The target is a RidA family protein.

Target sequence: MDRQHVSTGTEWESAVGYSRAVRVGPHVHVAGTTATDAAGELVGRGDPGEQTRQALENVARALDEAGASIEDVVRTRLYVTDVEDWEAIGEAHAAVFGAVRPATSMVEVARLIDSAMCVEIEATAIVADAATDGARDDDTPDDGTADGSTPDGSTVDCSTIDGSTAAVDAGTE

Starting nanobody, numbered sequentially along the chain: QVQLVETGGGLVQPGGSLRLSCTASGFTDDFYSLTWYRQAPGKQRELVAVISIRFGITNYTDSVRGRFTISRDNTKNMVYLQMNSLKPEDTAVYYCNVNFGSSWGQGTQVTVSS

The predicted pose of the binder on its target:
């Protein structure tokens, strides 16, 4: 199977050995993702709901760069520093995934790599080829944007999220 | 605070159509999901349809798939449920809700009877 790596475009990703996302055939794995903006600054300090929103926007971008979308997501894992934040975090998750309803876990962890981070999210997607399956959603037959993959060389020119989240995951599972 | 107002219910014969509206005031962006639920007398409230506003993704419970359509107005405060080919088993009070929050409106009654 072909393997595609989604990258933030820094040379350190190859030196440390991490990717923002990896696609193998229809399977897309998005690395643990936190609430950083394009400049790498944390969004939503002290606000787990806002951090979840930003993290999920970052996940959506990584999926898009891998030729997938939010509707292809089958699993999310939410690593949180305070499980009592579940309502605010869950609200933001539902804003994205209310129609998709992936298999989801939320677990409390002792800490994330930056003490100001409240949530880290990883996602797994499986891309169904719309031409092969015949149905993407409730009978939308025009599939002008999605024959399962339309990456006409866009993999490189998309917005990049710097390697801060991927570097966090490099080798310490 | 988010306020939810449902309108558009009524009495209709089987096979007829209704369009429900949900106004969800208090939002200034599109980062939310809106759901339609219904509750028939003596039954639990059940999910009918959902839309992720930012991402345009919709889903439906199986019993309404192909008959009901959830959509957003170009105005940012209104979500619709177009209900076609209505059946007596669609009779219920219909509610809209934001994400899985605890805020509920009064609902709007839909009655399908011959």
């Amino acid at each position: 199977m072909d393997r595609q790596h989604v990258s933030t475009g820094t040379e350190w990703e190859s030196a440390v050995g991490y990717s923002r996302a990896v696609r193998v055939g229809p399977h897309v794995h998005v690395a643990g993702t936190t609430a950083t903006d394009a400049a790498g600054e944390l969004v939503g300090r002290g606000d787990p709901g806002e951090q979840t929103r930003q993290a999920l926007e970052n996940v959506a971008r990584a999926l898009d760069e891998a030729g997938a979308s939010i509707e292809d997501v089958v699993r999310t894992r939410l690593y949180v520093t305070d499980v009592e934040d579940w309502e605010a975090i869950g609200e933001a998750h539902a804003a994205v995934f209310g129609a998709v309803r992936p298999a989801t876990s939320m677990v409390e962890v002792a800490r994330l790599i930056d003490s100001a981070m409240c949530v880290e999210i990883e996602a797994t997607a499986i891309v169904a080829d719309a031409a092969t399956d015949g149905a993407r959603d409730d009978d939308t037959p025009d599939d002008g944007t999605a024959d399962g993959s339309t990456p006409d060389g866009s993999t490189v020119d998309c917005s990049t999220i710097d390697g801060s989240t991927a570097a966090v995951d490099a080798g310490t599972e | 605070q988010v306020q939810l107002v449902e309108t558009g219910g009524g009495l209709v014969q089987p096979g007829g159509s209704l369009r429900l509206s949900c106004t969800a005031s208090g939002f200034t962006d599109d980062f939310y999901s809106l759901t339609w639920y219904r509750q028939a007398p003596g039954k639990q409230r059940e999910l009918v349809a959902v839309i992720s506003i930012r991402f345009g993704i919709t889903n439906y419970t199986d019993s309404v798939r192909g008959r009901f359509t959830i959509s957003r107005d170009n105005t940012k405060n209104m979500v619709y449920l177009q209900m076609n080919s209505l059946k007596p088993e669609d009779t219920a009070v219909y509610y809209c809700n934001v994400n899985f929050g605890s805020s509920w409106g009064q609902g709007t009654q839909v009655t399908v009877s011959s």

Every structure and every effect on binding here is a model's prediction, presumably a reasonable guess, but never a measurement.

## Design 1: S33T and N99Q

We begin with two substitutions in the nanobody, S33T in CDR1 and N99Q in CDR3. Together they are predicted to be harmless but bring no gain, so the starting design remains the reference, our best so far.

Like serine, T33 hydrogen-bonds to the backbone of the target's A94 and A95, though it no longer rests against A95. The pose shifts: position 99 moves from the target's E91 to A94, the binder's F100 picks up E91, and its V50 loses the target's G98. These trades may roughly cancel.

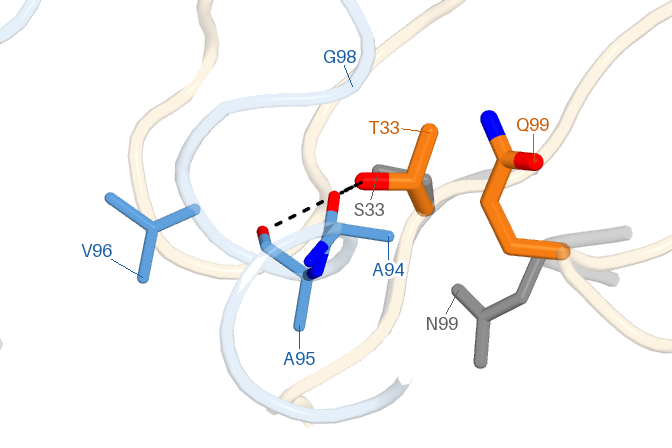
S33T and N99Q by target A94, A95, V96 and G98, with the old binder laid onto the new pose, old side chains gray, new ones orange and target residues blue. Here and below, any dashes link polar atoms that lie close in one sampled model; some don't hold up in repeat predictions, and the text doesn't count them.

## Design 2: S33M

Now take S33M alone. It ranks worse, and we keep the reference.

The serine hydrogen-bonds to the backbone of a target helix at A94 and A95, whereas the methionine variant cannot be placed with confidence. Methionine is longer and has no hydroxyl, so it probably gives up those bonds and crowds a close approach.

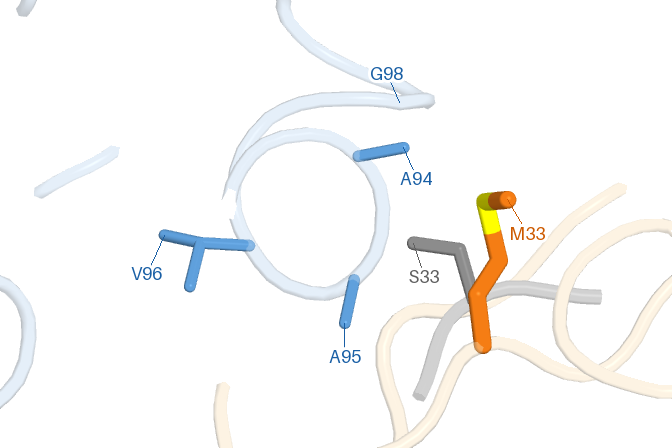
S33M beside target A94, A95, V96 and G98.

## Design 3: F55V and F100A

Next come F55V in CDR2 and F100A in CDR3. The predicted effect is negative, and neither is kept.

In the reference, F55 lies against the target's A60, I70 and V96, and F100 against its A94. With both rings gone, no reliable pose emerges. Lost hydrophobic surface is a plausible cause, but we cannot divide the blame between the two positions.

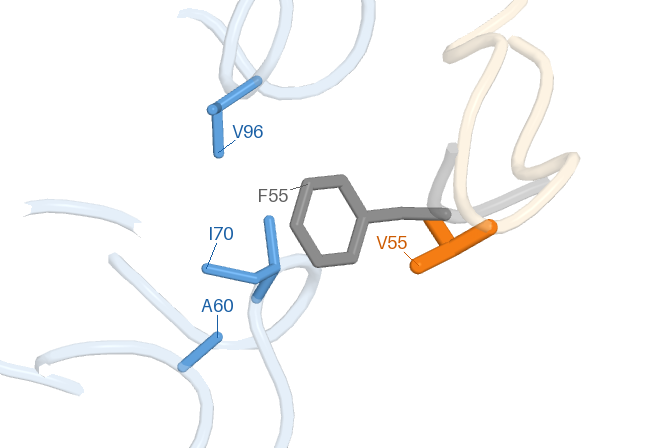
F55V laid onto the earlier pose, with target A60, I70 and V96.

## Design 4: Y32S

Back in CDR1, Y32S underperforms in silico and is dropped.

The tyrosine only grazes the target's A95, yet with serine the binding pose becomes uncertain. The contacts don't explain that. Perhaps the ring helps hold the loop in shape for its neighbors.

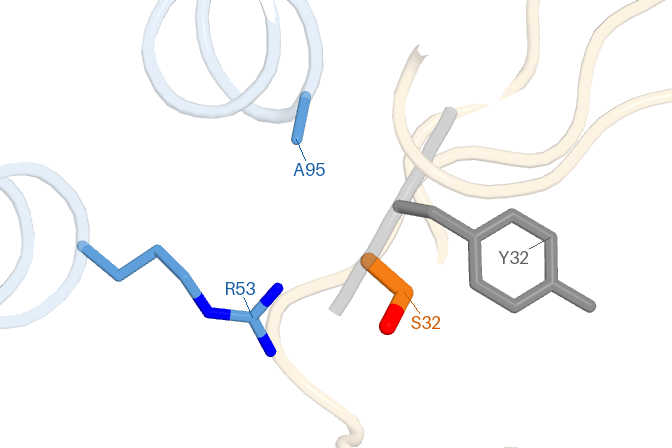
Y32S near target R53 and A95.

## Design 5: R54N

What about R54N in CDR2? Predicted affinity decreases, so arginine stays.

R54 forms a salt bridge with the target's E57, and the asparagine variant has no dependable pose. Being shorter and neutral, asparagine presumably lacks both the reach and the charge to pair with that glutamate.

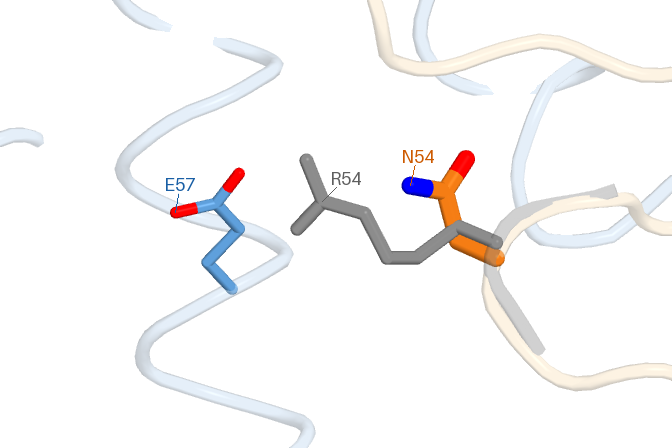
R54N laid onto the earlier pose, with target E57.

## Design 6: S52Y

In the same loop, S52Y is predicted to be harmful, and the reference stands.

S52 hydrogen-bonds to the backbone of the target's A95, which puts it very near the helix. With tyrosine, the model cannot settle on a placement, likely because a ring needs more room than this spot offers.

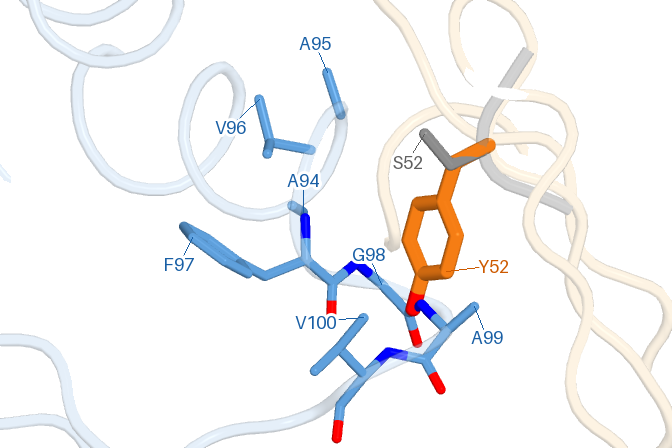
S52Y laid onto the earlier pose, with target A94 through V100.

## Design 7: F31W

We return to CDR1 for F31W. This design ranks better and becomes the reference.

F31 sits against the target's R53, E57, A92, A95 and V96, and tryptophan keeps all of these except A92. Notice what happens elsewhere: the pose shifts, and the binder's F100 now meets the target's W86, E87 and E91. The larger ring may help by reseating the nanobody, so that a change in CDR1 pays off in CDR3.

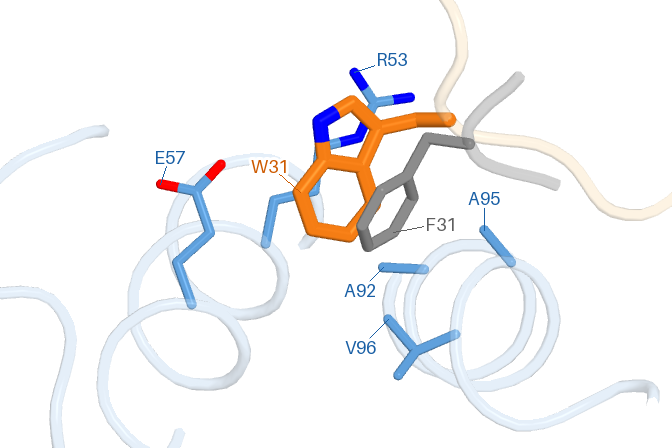
F31W among target R53, E57, A92, A95 and V96.

## Design 8: I57V

With W31 in place, we try I57V in CDR2. Predicted affinity is about unchanged, and we stay with isoleucine.

The binder's I57 touches the target's I70, E71, A99 and V100. Valine, one carbon smaller, retains only E71 and A99. Apparently a branched hydrophobic side chain can do this job without the extra reach.

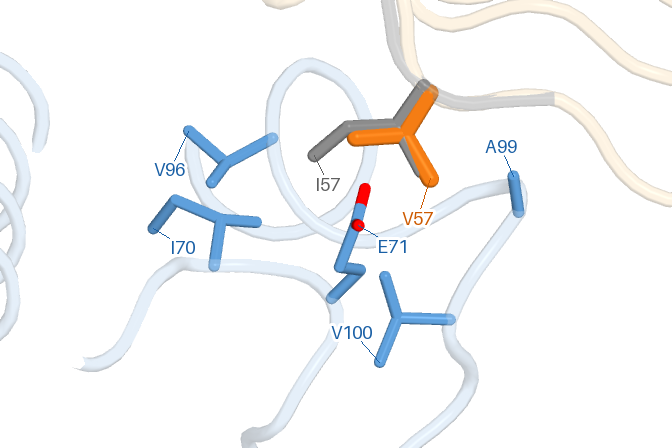
I57V with target I70, E71, V96, A99 and V100.

## Design 9: S52F

Here is S52F, also in CDR2. The predicted effect is strongly negative, so serine remains.

We remove the hydroxyl that bonds to the backbone of the target's A95, and no trustworthy pose results. Tyrosine and phenylalanine have now both done poorly here, which suggests that the site is too tight for an aromatic ring.

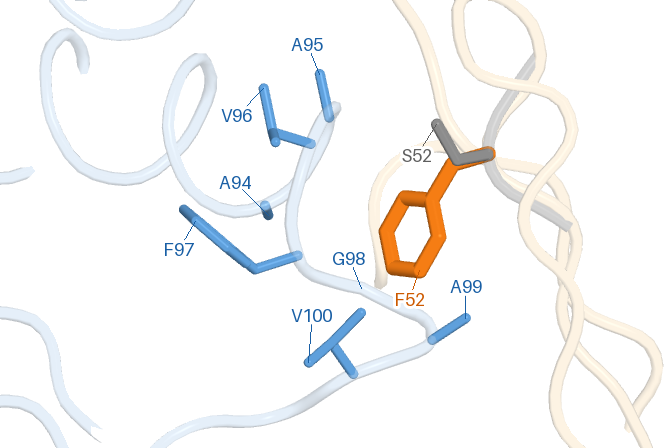
S52F laid onto the earlier pose, with target A94 through V100.

## Design 10: R54K

The next substitution, R54K, ranks about level with the reference and is not carried forward.

The pose shifts, and where arginine makes a salt bridge with the target's E57, lysine merely brushes it. Compare that with asparagine, which ranks worse. A long, positive side chain near this glutamate may matter more than the exact geometry of the bridge.

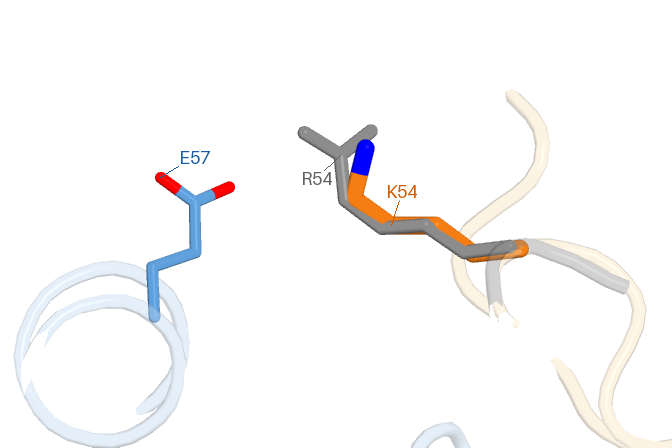
R54K opposite target E57.

## Design 11: W31F and S33T

Now we combine the reversal W31F with S33T. The pair underperforms in silico, so W31 and S33 stay.

In a shifted pose, F31 touches the target's A92 but lacks tryptophan's contact with E57. T33 keeps the backbone hydrogen bonds and reaches the target's G98, which the binder's V50 loses. Undoing a favorable substitution is the simplest explanation, though threonine may contribute.

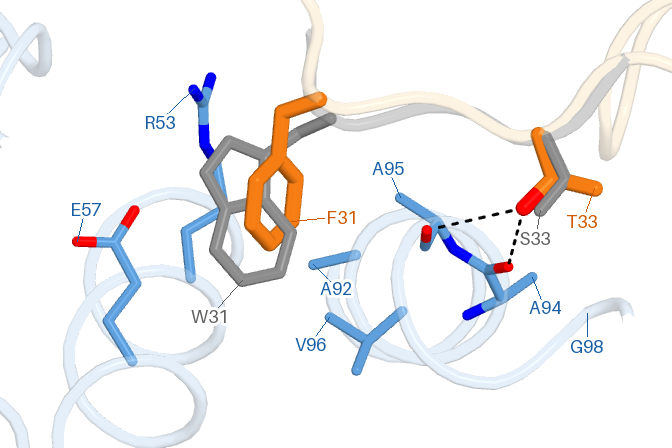
W31F and S33T, the old binder laid onto the new pose, with target residues including R53, E57, A95 and G98.

## Design 12: F55W

Over in CDR2, F55W is predicted to be helpful, and it joins W31 in the new reference.

In the outgoing reference, F55 contacts only the target's V96. Tryptophan spans both V96 and I70, and covering more of this hydrophobic patch probably explains the gain. The pose shifts too, costing the binder's S52 its hydrogen bond to the target's A95. That bond seems dispensable, which strengthens the case that bulk is the trouble with rings at position 52.

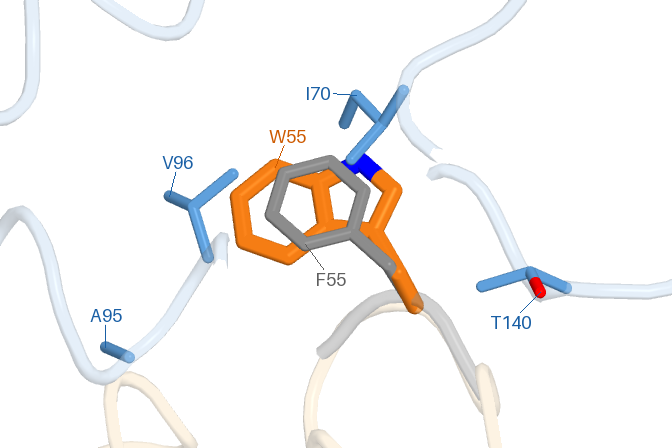
F55W, the old binder laid onto the new pose, with target I70, A95, V96 and T140.

## Design 13: N59S and N99Y

This design pairs N59S in CDR2 with N99Y in CDR3. Predicted affinity increases, and both enter the reference.

S59 does what asparagine does, touching the target's A99 and hydrogen-bonding to its backbone. Y99 keeps the contact with the target's A94 and, as the pose shifts, also leans on G98 and hydrogen-bonds to its backbone. Tyrosine looks like the likelier contributor, but no design separates the two.

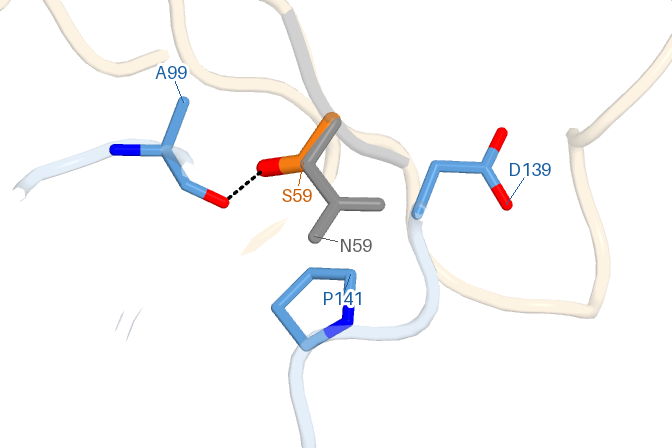
N59S, the old binder laid onto the new pose, with target A99, D139 and P141.

## Design 14: W55D and S59R

Two CDR2 substitutions follow, W55D and S59R. The design ranks far worse and is set aside.

In the reference, W55 covers the target's I70, A95 and V96, while S59 bonds to the backbone of its A99. The variant cannot be positioned reliably. Aspartate would bring a charge onto a greasy patch, and arginine may be too large for the serine's place; either could be responsible.

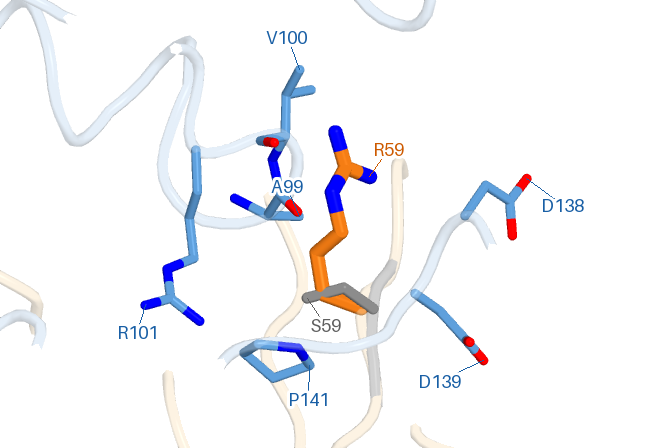
S59R laid onto the earlier pose, with target A99, V100, R101, D138, D139 and P141.

## Design 15: F100N

Consider F100N by itself in CDR3. Predicted affinity decreases sharply, so we keep phenylalanine.

The ring lies along a helical stretch of the target, across W86, E87, G90 and E91. Asparagine finds no lasting contact, and the nanobody adopts a different pose. A glycine leaves a shallow hollow on a helix, and a flat ring probably fills it much better than a small polar amide.

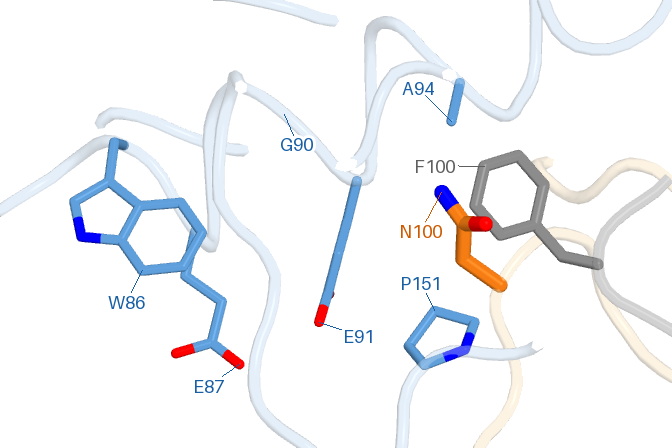
F100N with target W86, E87, G90, E91, A94 and P151.

## Design 16: D29Q

In CDR1, D29Q is predicted to be very harmful, leaving the reference as it is.

D29 makes a salt bridge with the target's R53. Glutamine holds on to nothing consistently, and the pose shifts. Since glutamine is still polar, the negative charge is probably what counts, although its extra length could also matter.

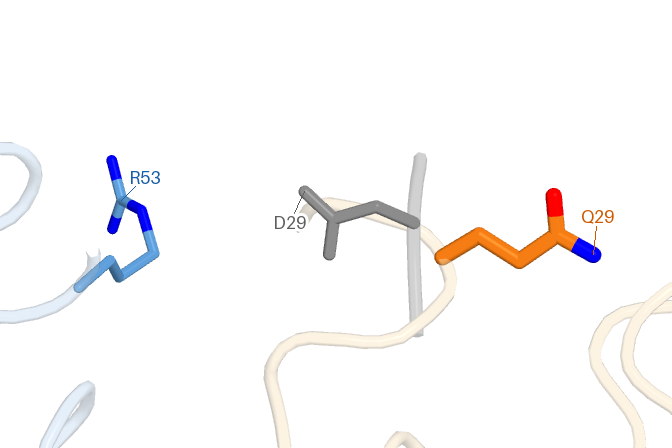
D29Q opposite target R53.

## Design 17: Y32F and S33T

Staying in CDR1, we take Y32F with S33T. The pair underperforms badly in silico, and neither is adopted.

F32 skims the target's A95 just as tyrosine does. T33 preserves the backbone bonds to the target's A94 and A95 and, in a shifted pose, takes over the G98 contact from the binder's V50. Such modest changes don't explain so large a drop, and we cannot pin it on either substitution.

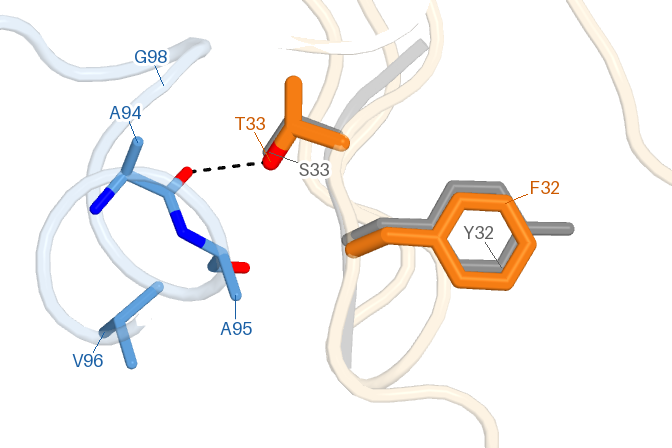
Y32F and S33T with target A94, A95, V96 and G98.

## Design 18: D29A and I57T

Now D29A in CDR1 comes with I57T in CDR2. Their predicted effect is strongly negative, and the reference holds.

Alanine cannot make the salt bridge to the target's R53, and threonine puts a hydroxyl where isoleucine meets the target's I70, E71 and A99. No convincing pose appears. Given D29Q, the missing charge is a good suspect, but I57T may add to the cost.

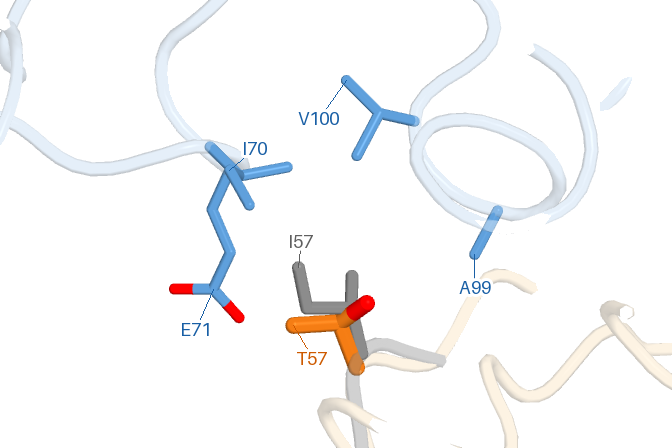
I57T laid onto the earlier pose, with target I70, E71, A99 and V100.

## What this target wants

The best overall is design 13, which carries F31W, F55W, N59S and N99Y. It ranks far better than the start, and its interface is predicted with confidence.

Final sequence: QVQLVETGGGLVQPGGSLRLSCTASGFTDDWYSLTWYRQAPGKQRELVAVISIRWGITSYTDSVRGRFTISRDNTKNMVYLQMNSLKPEDTAVYYCNVYFGSSWGQGTQVTVSS

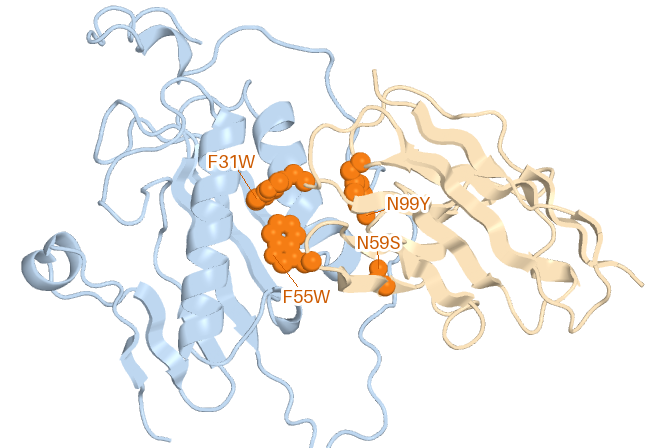
The whole final complex, target pale blue and binder pale orange, with side chains that differ from the start as orange spheres.

So what do the predictions favor? First, large aromatic side chains on the target's helices. The binder's W31 covers R53, E57, A95 and V96; its W55 covers I70, A95 and V96; and its F100 covers W86, E87, G90 and E91. Its Y99, favored together with S59, meets the target's A94 and G98.

Second, they favor complementary charges: an aspartate at binder position 29 for the target's R53, and arginine or lysine at 54 near its E57.

Third, they favor compact residues at close quarters. The binder's S33 and S59 hydrogen-bond to the target's backbone, and position 52 stays small. Isoleucine or valine at 57 joins the binder's V50 in supplying hydrophobic contact. In the framework, L47, Y60 and R65 meet the target's loop residues R101, D139 and D137 respectively, though no substitution tests them.

The predictions argue against rings at binder position 52, methionine at 33, neutral replacements at 29 or 54, and small or polar residues in place of the interface aromatics. They also favor leaving Y32 alone: it hardly contacts the target, yet both designs that change it rank worse.